# Editing a nanobody against Kushneria DksA

The starting design is a 119-residue nanobody with no settled way of sitting on its target, the RNA polymerase-binding transcription factor DksA from Kushneria. All structures and binding effects here are computed, not measured, and may be mistaken.

Target sequence: MNERQMALEALRYDLRERLRHYRPERSGTPGGPQPATEDDMTRHLARTRQELERVERTLLRIASGEGEYCARCMMTLDGWQLTADPCTTLCAHCQAQPWHHDSPR

Starting design: EVQLLESGGGLVQPGGSLRLSCAASGRISGVIAMAWFRQAPGKERELVSEINMNGRTVYADSVKGRFTISRDNSKNTLYLQMNSLKPEDTAVYYCNADEEGYDSEPTYWGQGTLVTVSS

Predicted starting complex, target first:
């Protein structure tokens, strides 16, 4: 848990720094790695914001004592899942279930 | 695919209360969590509270004890009861729905509702 939390805090810092670097009004000209087009830049920023929000949600769950449980079934998340993706929200069983059924009833 | 519409924002004095609503429509069967975020002028958008599909809730430290998130599944509506409001709570509040929590696939955002806490 402490290792997971530390990894997420480091990732949060890195993602925040990436967003600061790609602000168009502040950058003006290329000062570091930049997408080749405006569409690529927009897509990159959107992915970065989405990942930051995912990390912040996970950190909040950890701080509240909820970070170890599947959001669907409440089973404890496996350590291998958390090592592979610290932001894991669903246990392996719930990930394997076809909850996007063609017939939602 | 999921549409979110916030309401309930407004101007209120410190110590007052507001209740925000977020009506969800569309294909909501894949949503695993709903949340409220807020963004104050000149600041990053921050998570305020989240409610998971299993009914469990979490809160940012700054709002614990003052804000309560809830969900009415029969109306597909998310609520945020905000009590003991402070000027620091002034922000645009956004409703968020997360579909499939383990991959980076889609989240949905409302357009926001402004809350101003001022004397």
């Amino acid at each position: 848990m402490n290792e997971r939390q530390m990894a997420l805090e480091a990732l949060r810092y890195d993602l925040r720094e990436r967003l600061r670097h790609y602000r168009p009004e502040r950058s003006g000209t290329p000062g570091g790695p930049q997408p080749a087009t405006e569409d690529d830049m927009t897509r990159h920023l959107a992915r970065t914001r989405q990942e930051l929000e995912r990390v912040e949600r996970t950190l909040l769950r950890i701080a509240s004592g909820e970070g170890e449980y599947c959001a669907r079934c409440m089973m404890t998340l496996d350590g291998w899942q958390l090592t592979a993706d610290p932001c894991t929200t669903l246990c392996a069983h719930c990930q394997a279930q076809p909850w996007h059924h063609d017939s939602p009833r | 695919e999921v549409q979110l519409l916030e309401s309930g924002g407004g101007l209120v004095q410190p110590g007052g209360s507001l209740r925000l609503s977020c009506a969800a429509s569309g294909r909501i069967s894949g949503v695993i969590a709903m949340a409220w975020f807020r963004q104050a002028p000149g600041k990053e958008r921050e998570l305020v509270s989240e409610i998971n599909m299993n009914g469990r809730t979490v809160y940012a430290d700054s709002v614990k004890g003052r804000f309560t998130i809830s969900r009415d599944n029969s109306k597909n509506t998310l609520y945020l009861q905000m009590n003991s409001l402070k000027p620091e709570d002034t922000a645009v509040y956004y409703c968020n729905a997360d579909e499939e929590g383990y991959d980076s696939e889609p989240t949905y955002w409302g357009q926001g509702t402004l809350v101003t806490v001022s004397s």

Numbering runs sequentially along each chain, without an antibody scheme. Edits always belong to the binder, mostly or wholly in its binding loops, CDR1 to CDR3. Each variant is made from the parent sequence, the best design so far, and compared with it.

## Y59S and S104H

The binder's Tyr59 in CDR2 and Ser104 in CDR3 have no assignable contacts while the parent is unplaced. After Y59S and S104H, is the binder predicted to bind more or less avidly?

Apparently neither. Ser59 only grazes the target's Leu60 and His104 finds no lasting partner, so neither seems to offer an anchor. The parent stays.

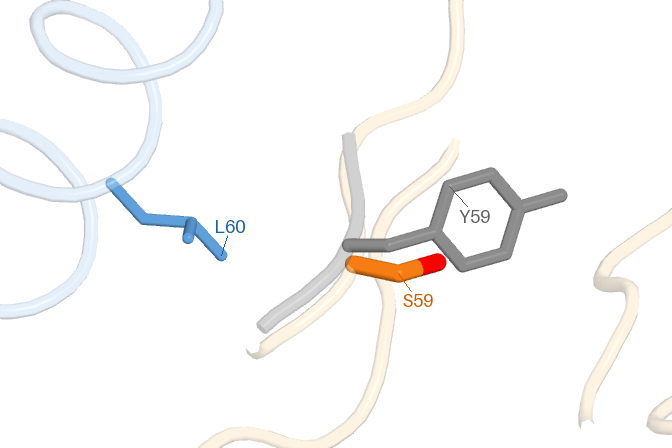
Y59S near the target's Leu60, with the old side chain gray, the new one orange and target residues blue. In every panel, a dashed line is a polar contact in that particular model; the description keeps to bonds found in a majority of the models.

## G30E and I32V

The binder's Gly30 and Ile32 lie in CDR1, also without known partners. Does adding an acid with G30E and trimming a methyl group with I32V favour predicted binding or disfavour it?

Neither, it seems. Val32 rests against the target's Leu90, a natural hydrophobic pairing, while Glu30 engages nothing consistently. The edits are dropped.

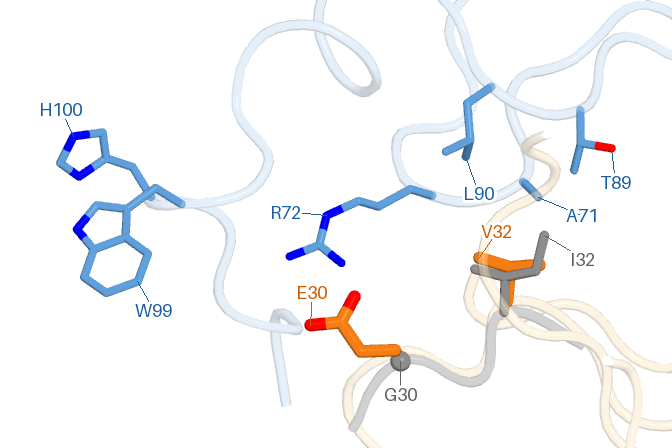
I32V and G30E with the target's Ala71, Arg72, Thr89, Leu90 and Trp99.

## S29T and G101E

No contacts can be assigned to the binder's Ser29 in CDR1 or Gly101 in CDR3. Do S29T and G101E tend to improve or spoil modelled binding?

They seem to do neither, and are not kept. Thr29 brushes the target's Trp99, His101 and Ser103, and Glu101 has no regular partner. Such glancing contact probably adds little.

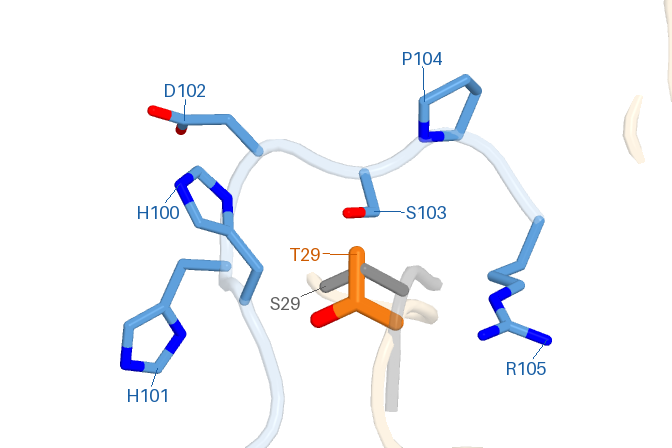
S29T beside the target's residues His100 to Arg105.

## E50V and R56H

The binder's Glu50 and Arg56 are charged CDR2 residues, as yet unplaced. Suppose someone swapped in E50V and R56H. Would that be an upgrade for predicted binding?

No, a downgrade, so the parent stays. The variant has no reliable pose either, leaving no contacts to explain the result. Losing charged groups may cost it opportunities for salt bridges.

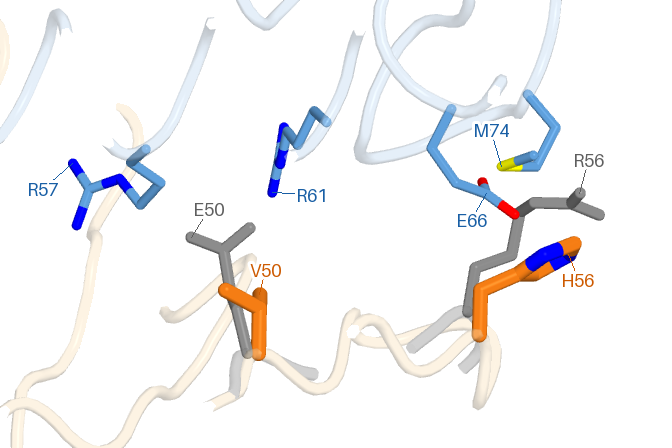
R56H and E50V with the target's Arg57, Arg61, Glu66 and Met74.

## N52D, V58L and N96H

The binder's Asn52 and Val58 in CDR2 and Asn96 in CDR3 have no established contacts. What verdict describes the predicted binding consequence of N52D, V58L and N96H?

Decline. The variant adds a charge and enlarges two side chains, but without a dependable pose the cause cannot be traced. It is discarded.

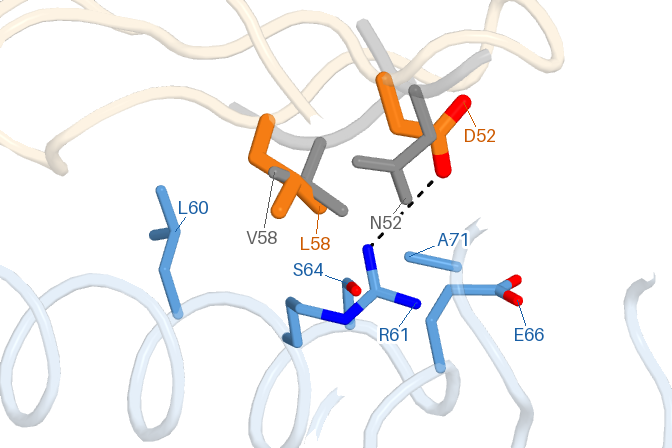
V58L and N52D with the target's Leu60, Arg61, Ser64, Glu66 and Ala71.

## G101I and Y102T

The binder's Gly101 and Tyr102 are CDR3 neighbours with no known partners. After G101I and Y102T, is the binder expected to bind more or less avidly?

Binding looks unchanged, and the parent stays. Neither new side chain holds on to the target, suggesting that this stretch contributes little.

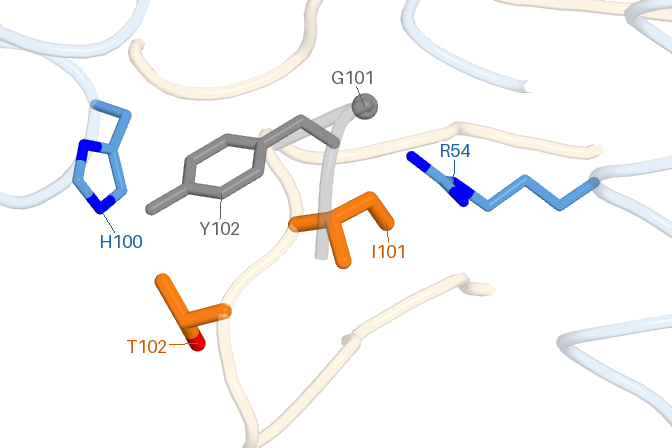
G101I and Y102T near the target's Arg54 and His100, with the old binder overlaid on the new pose.

## N54F and D98Y

The binder's Asn54 in CDR2 and Asp98 in CDR3 are small, polar and still unplaced. Does making both aromatic, through N54F and D98Y, favour modelled binding or disfavour it?

It disfavours it, and the edits are dropped. Rings offer broad surfaces but need room. With no trustworthy pose, neither can be singled out as the problem.

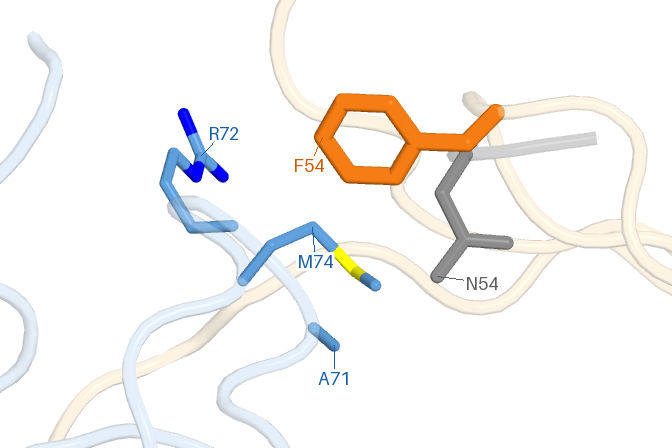
N54F near the target's Ala71, Arg72 and Met74, with the old binder overlaid on the new pose.

## N52T and M53D

The binder's Asn52 and Met53 sit together in CDR2, without assignable contacts. Do N52T and M53D tend to improve or spoil predicted binding?

They tend to improve it, and this variant becomes the parent sequence. It takes up a defined pose, with Thr52 against the target's Ala71. Asp53 forms a backbone hydrogen bond with Ala71, lies along the target's Arg72 and makes a salt bridge to it. A small packing group beside a matching charge plausibly anchors CDR2 on this target loop, although the two edits' shares cannot be separated.

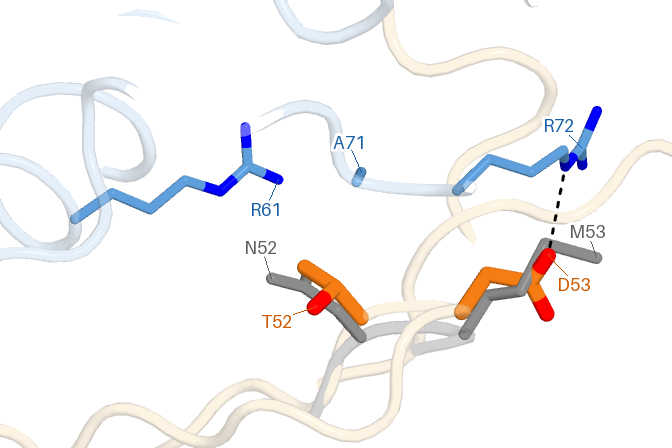
M53D and N52T with the target's Arg61, Ala71 and Arg72.

## R27L, D53N and R56Y

In the new parent, CDR1's Arg27 grazes the target's Asp102, and Asp53 pairs with the target's Arg72. The binder's Arg56 lies against the target's Glu66 and Met74, forming a salt bridge with Glu66. Would swapping in R27L, D53N and R56Y be an upgrade for predicted binding?

No, a severe downgrade, and the parent stays. The defined pose disappears. Neutral asparagine and tyrosine cannot make the old salt bridges, a likely cause, though no edit is tested alone.

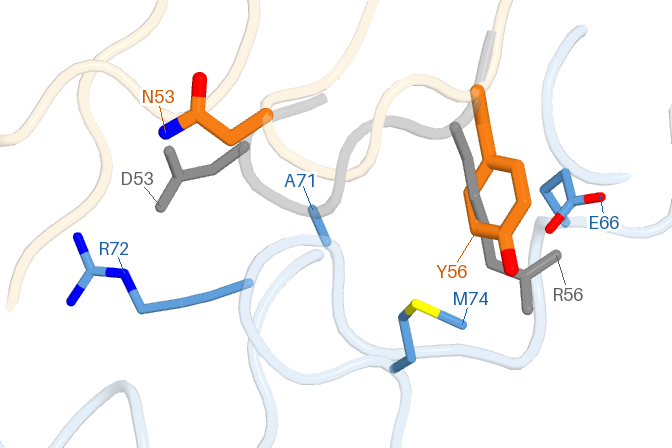
R56Y and D53N with the target's Glu66, Ala71, Arg72 and Met74.

## I32V, G101T and D103T

The binder's Ile32 rests on the target's Thr89 and Leu90, while Gly101 and Asp103 in CDR3 have no lasting contacts. What is the predicted change in binding with I32V, G101T and D103T?

None. Val32 keeps Leu90 but loses Thr89, Thr101 brushes the target's Trp99, and Thr103 stays free. Valine again seems an adequate hydrophobic substitute, but the edits are not kept.

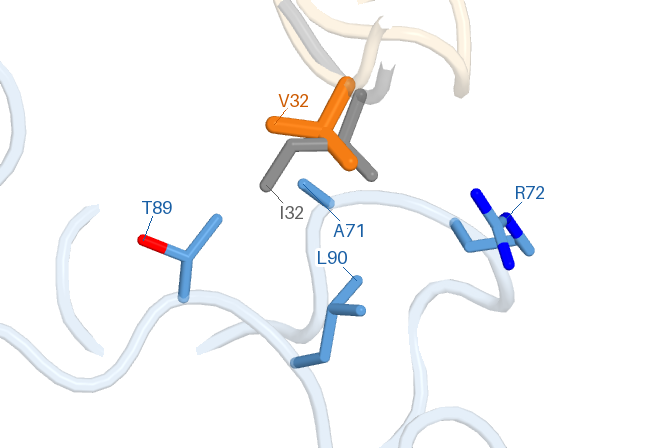
I32V with the target's Ala71, Arg72, Thr89 and Leu90.

## I28S, V31P and R56Y

In CDR1, Ile28 skims the target's Pro104 and Val31 skims its Arg72. The binder's Arg56 pairs with the target's Glu66. After I28S, V31P and R56Y, is modelled binding more or less avid?

Far less avid, it seems, with no reliable pose, so the parent stays. Every variant replacing Arg56 has fared worse, which points to its positive charge. Proline could also distort CDR1, since it constrains the backbone and removes an amide hydrogen.

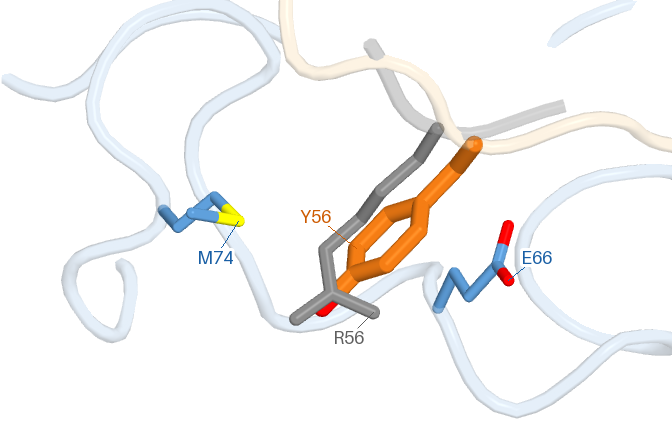
R56Y with the target's Glu66 and Met74.

## D103E and E105F

In CDR3, Asp103 has no regular partner, and Glu105 hydrogen-bonds through its backbone to the target's Gln50. Do D103E and E105F favour predicted binding or disfavour it?

Neither, it seems, and they are dropped. Glu103 just reaches Gln50, and Phe105 preserves the hydrogen bond. A backbone contact can survive a very different side chain, which probably explains the tolerance.

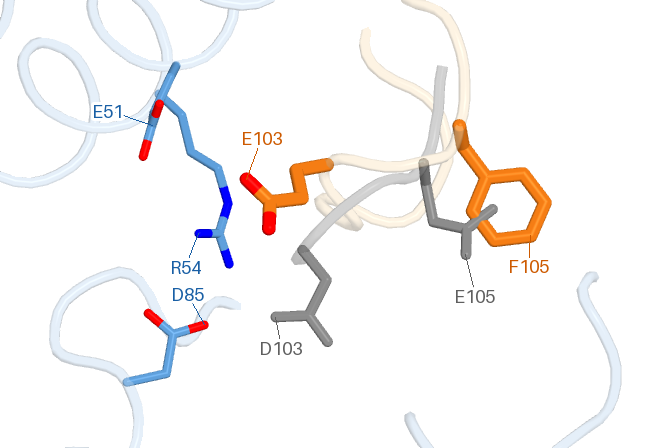
E105F and D103E with the target's Glu51, Arg54 and Asp85.

## S29N and E50S

The binder's Ser29 hydrogen-bonds to the backbone of the target's Trp99. Its Glu50 lies against the target's helical Arg57 and forms salt bridges with Arg57 and Arg61. Do S29N and E50S tend to improve or spoil computed binding?

They spoil it badly, and the parent stays. No dependable pose remains. Serine is too short and uncharged to replace the glutamate, and the earlier variant carrying E50V also suffered. Losing the acid is the likelier cause, though Asn29 may contribute.

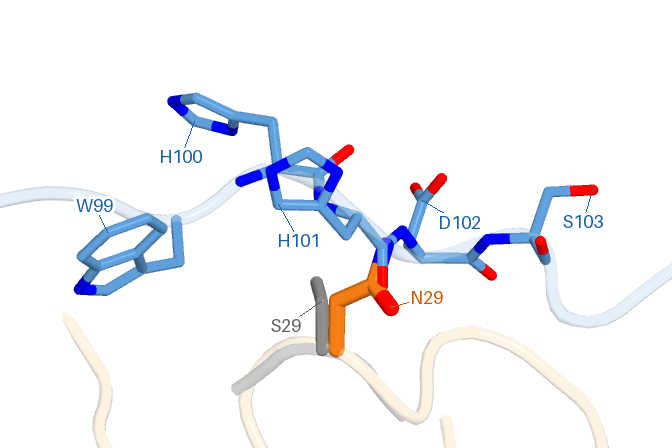
S29N near the target's Trp99 to Ser103, with the variant overlaid on the earlier design's pose.

## I28P, I32M and D53E

The binder's Ile28 grazes the target's Pro104, Ile32 rests on its Thr89 and Leu90, and Asp53 grips its Ala71 and Arg72. Suppose someone swapped in I28P, I32M and D53E. Would predicted binding get an upgrade?

No, a steep downgrade, with the pose lost and the edits discarded. Glutamate keeps the charge but reaches farther, perhaps too far for a loop held backbone to backbone. Proline or the longer methionine could equally upset CDR1.

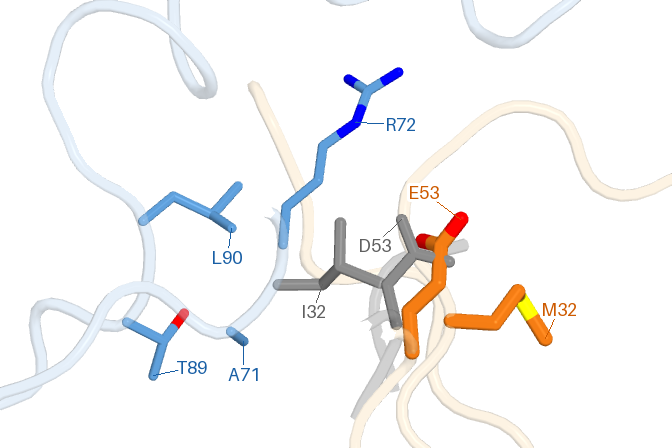
I32M and D53E with the target's Ala71, Arg72, Thr89 and Leu90.

## G26K and G30L

In CDR1, Gly26 lightly meets the target's Pro104, and Gly30 its Arg72. Which verdict describes the expected change in binding with G26K and G30L?

None. Lys26 has no stable partner, and Leu30 skims the target's Trp99. Elsewhere, the binder's Asn96 and Thr107 gain hydrogen bonds to the target's Glu53, and its Asp103 meets the target's Arg54. The binder's Arg45 loses a salt bridge to Glu53, and its Ile32 and Glu50 lose some packing. These changes may cancel, and the parent stays.

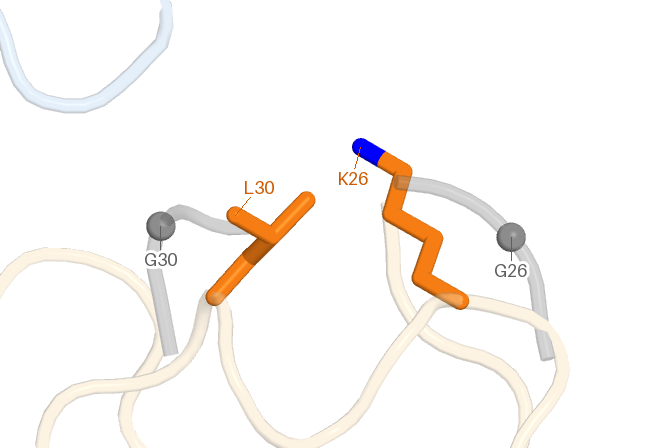
G30L and G26K, with the old binder overlaid on the new pose and no target residue near enough to draw.

## A33I and Y59N

The binder's Ala33 in CDR1 grazes the target's Arg61, while Tyr59 brushes its Leu60 and Ser64. After A33I and Y59N, is predicted binding more or less avid?

Less avid, it seems, so the parent stays. The pose shifts, with Ile33 skimming the target's Arg57 and Thr89 and Asn59 keeping tyrosine's light contacts. Despite new contacts elsewhere, the binder loses the same Arg45 salt bridge and packing by Ile32 and Glu50. Since an earlier variant tolerated serine at 59, crowding by isoleucine is a reasonable suspect.

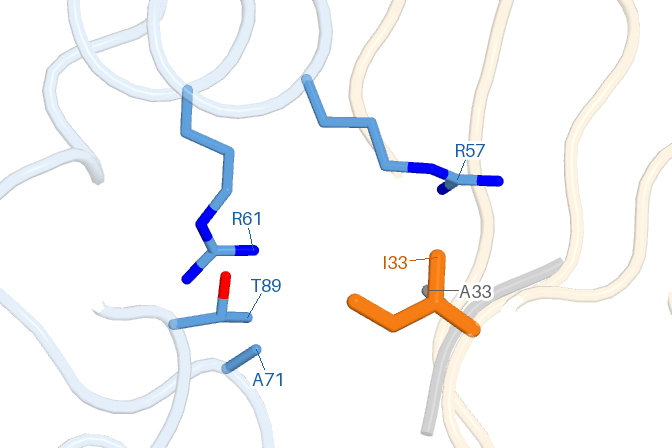
A33I with the target's Arg57, Arg61, Ala71 and Thr89.

## V58A and P106N

The binder's Val58 lies against the target's Leu60, Ser64 and Glu66, while CDR3's Pro106 grazes its Gln50. Do V58A and P106N favour modelled binding or disfavour it?

They favour it, and this variant becomes the parent sequence. Ala58 retains only Leu60, and Asn106 has no lasting partner. The binder also loses Glu50's packing on the target's Arg57 and a hydrogen bond from Asn54 to the target's Ala71. The contacts do not explain the gain. A small residue may fit better at 58, consistent with the poorer V58L variant, or removing proline may relax CDR3.

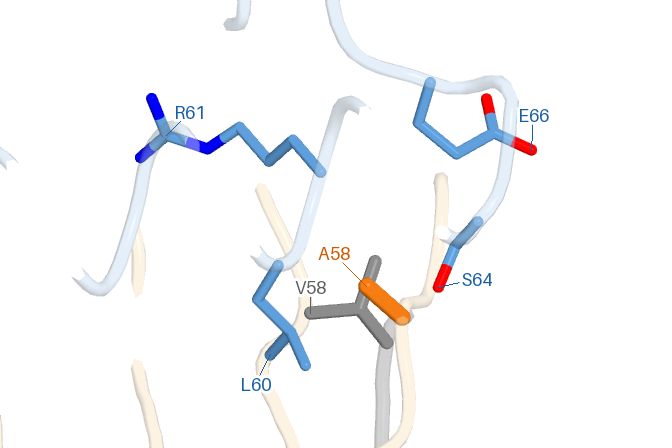
V58A with the target's Leu60, Arg61, Ser64 and Glu66.

## G30D, N54S and D98Y

The binder's Gly30 brushes the target's Arg72 and Trp99, and Asp98 rests on its Arg57. Asn54 hydrogen-bonds to the backbone of the target's Cys70 and Ala71 and lies against Ala71, Arg72 and Met74. Do G30D, N54S and D98Y tend to improve or spoil predicted binding?

They tend to improve it, and all are kept. Asp30 settles against Trp99. Ser54 keeps the hydrogen bonds, adds another to Ala71's backbone and nestles against the target's Arg72 and Cys73, suggesting that a short hydroxyl suits this turn. Tyr98 lies on Arg57, a pairing that aromatic rings often favour. D98Y also appeared in a poorer variant with N54F, so its value is uncertain, and no edit earns sole credit.

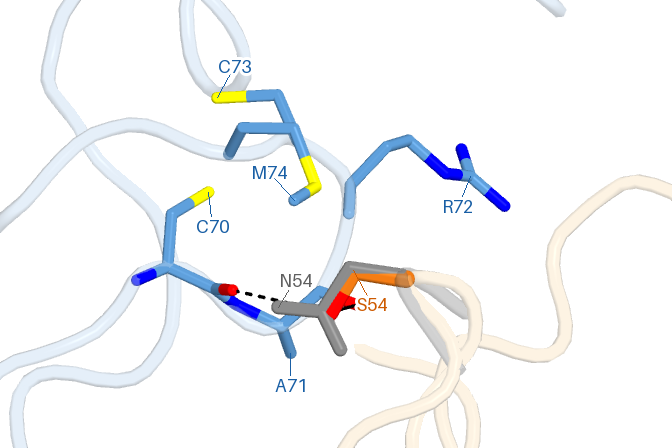
N54S beside the target's loop from Cys70 to Met74.

## The resulting design

The best design overall carries G30D, N52T, M53D, N54S, V58A, D98Y and P106N. It is predicted to bind far better than the start, with moderate confidence in the interface.

Final sequence: EVQLLESGGGLVQPGGSLRLSCAASGRISDVIAMAWFRQAPGKERELVSEITDSGRTAYADSVKGRFTISRDNSKNTLYLQMNSLKPEDTAVYYCNAYEEGYDSENTYWGQGTLVTVSS

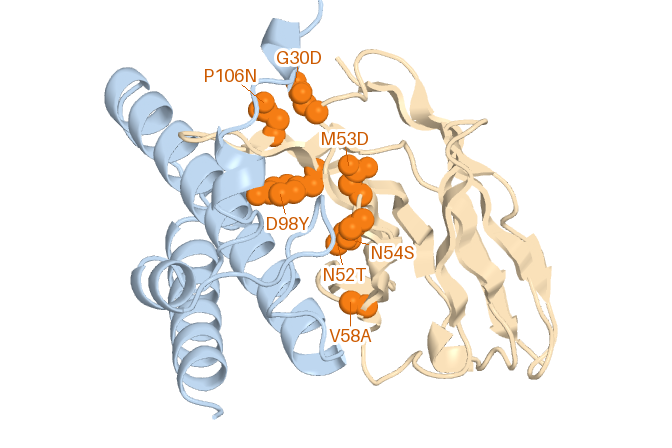
The final complex, with the target pale blue, the binder pale orange and side chains changed from the start as orange spheres.

## What this target wants

The predictions favour a CDR2 fitted closely to the target's Cys70 to Cys73 loop, with compact threonine at binder position 52, aspartate at 53 and small, polar serine at 54. They also favour matched charges: the binder's Asp53 with the target's Arg72, Glu50 with its Arg57 and Arg61, and Arg56 with its Glu66.

Along the target's helix, the binder's framework Leu47 and small Ala58 cover Leu60, while Leu47, Tyr98 and a hydrogen bond from Asn96 engage Arg57. CDR1 supplies a branched hydrophobic residue at 32 for the target's Leu90, Asp30 against its Trp99, and backbone hydrogen bonds from 29 and 31 to its Arg72. Binder positions 101 to 105 appear tolerant.

The predictions discourage removing the charges at binder positions 50, 53 and 56. More tentatively, they warn against glutamate at 53, bulk at 33, 54 or 58, and proline at 28 or 31. Each of these preferences is inferred from edits made in combination.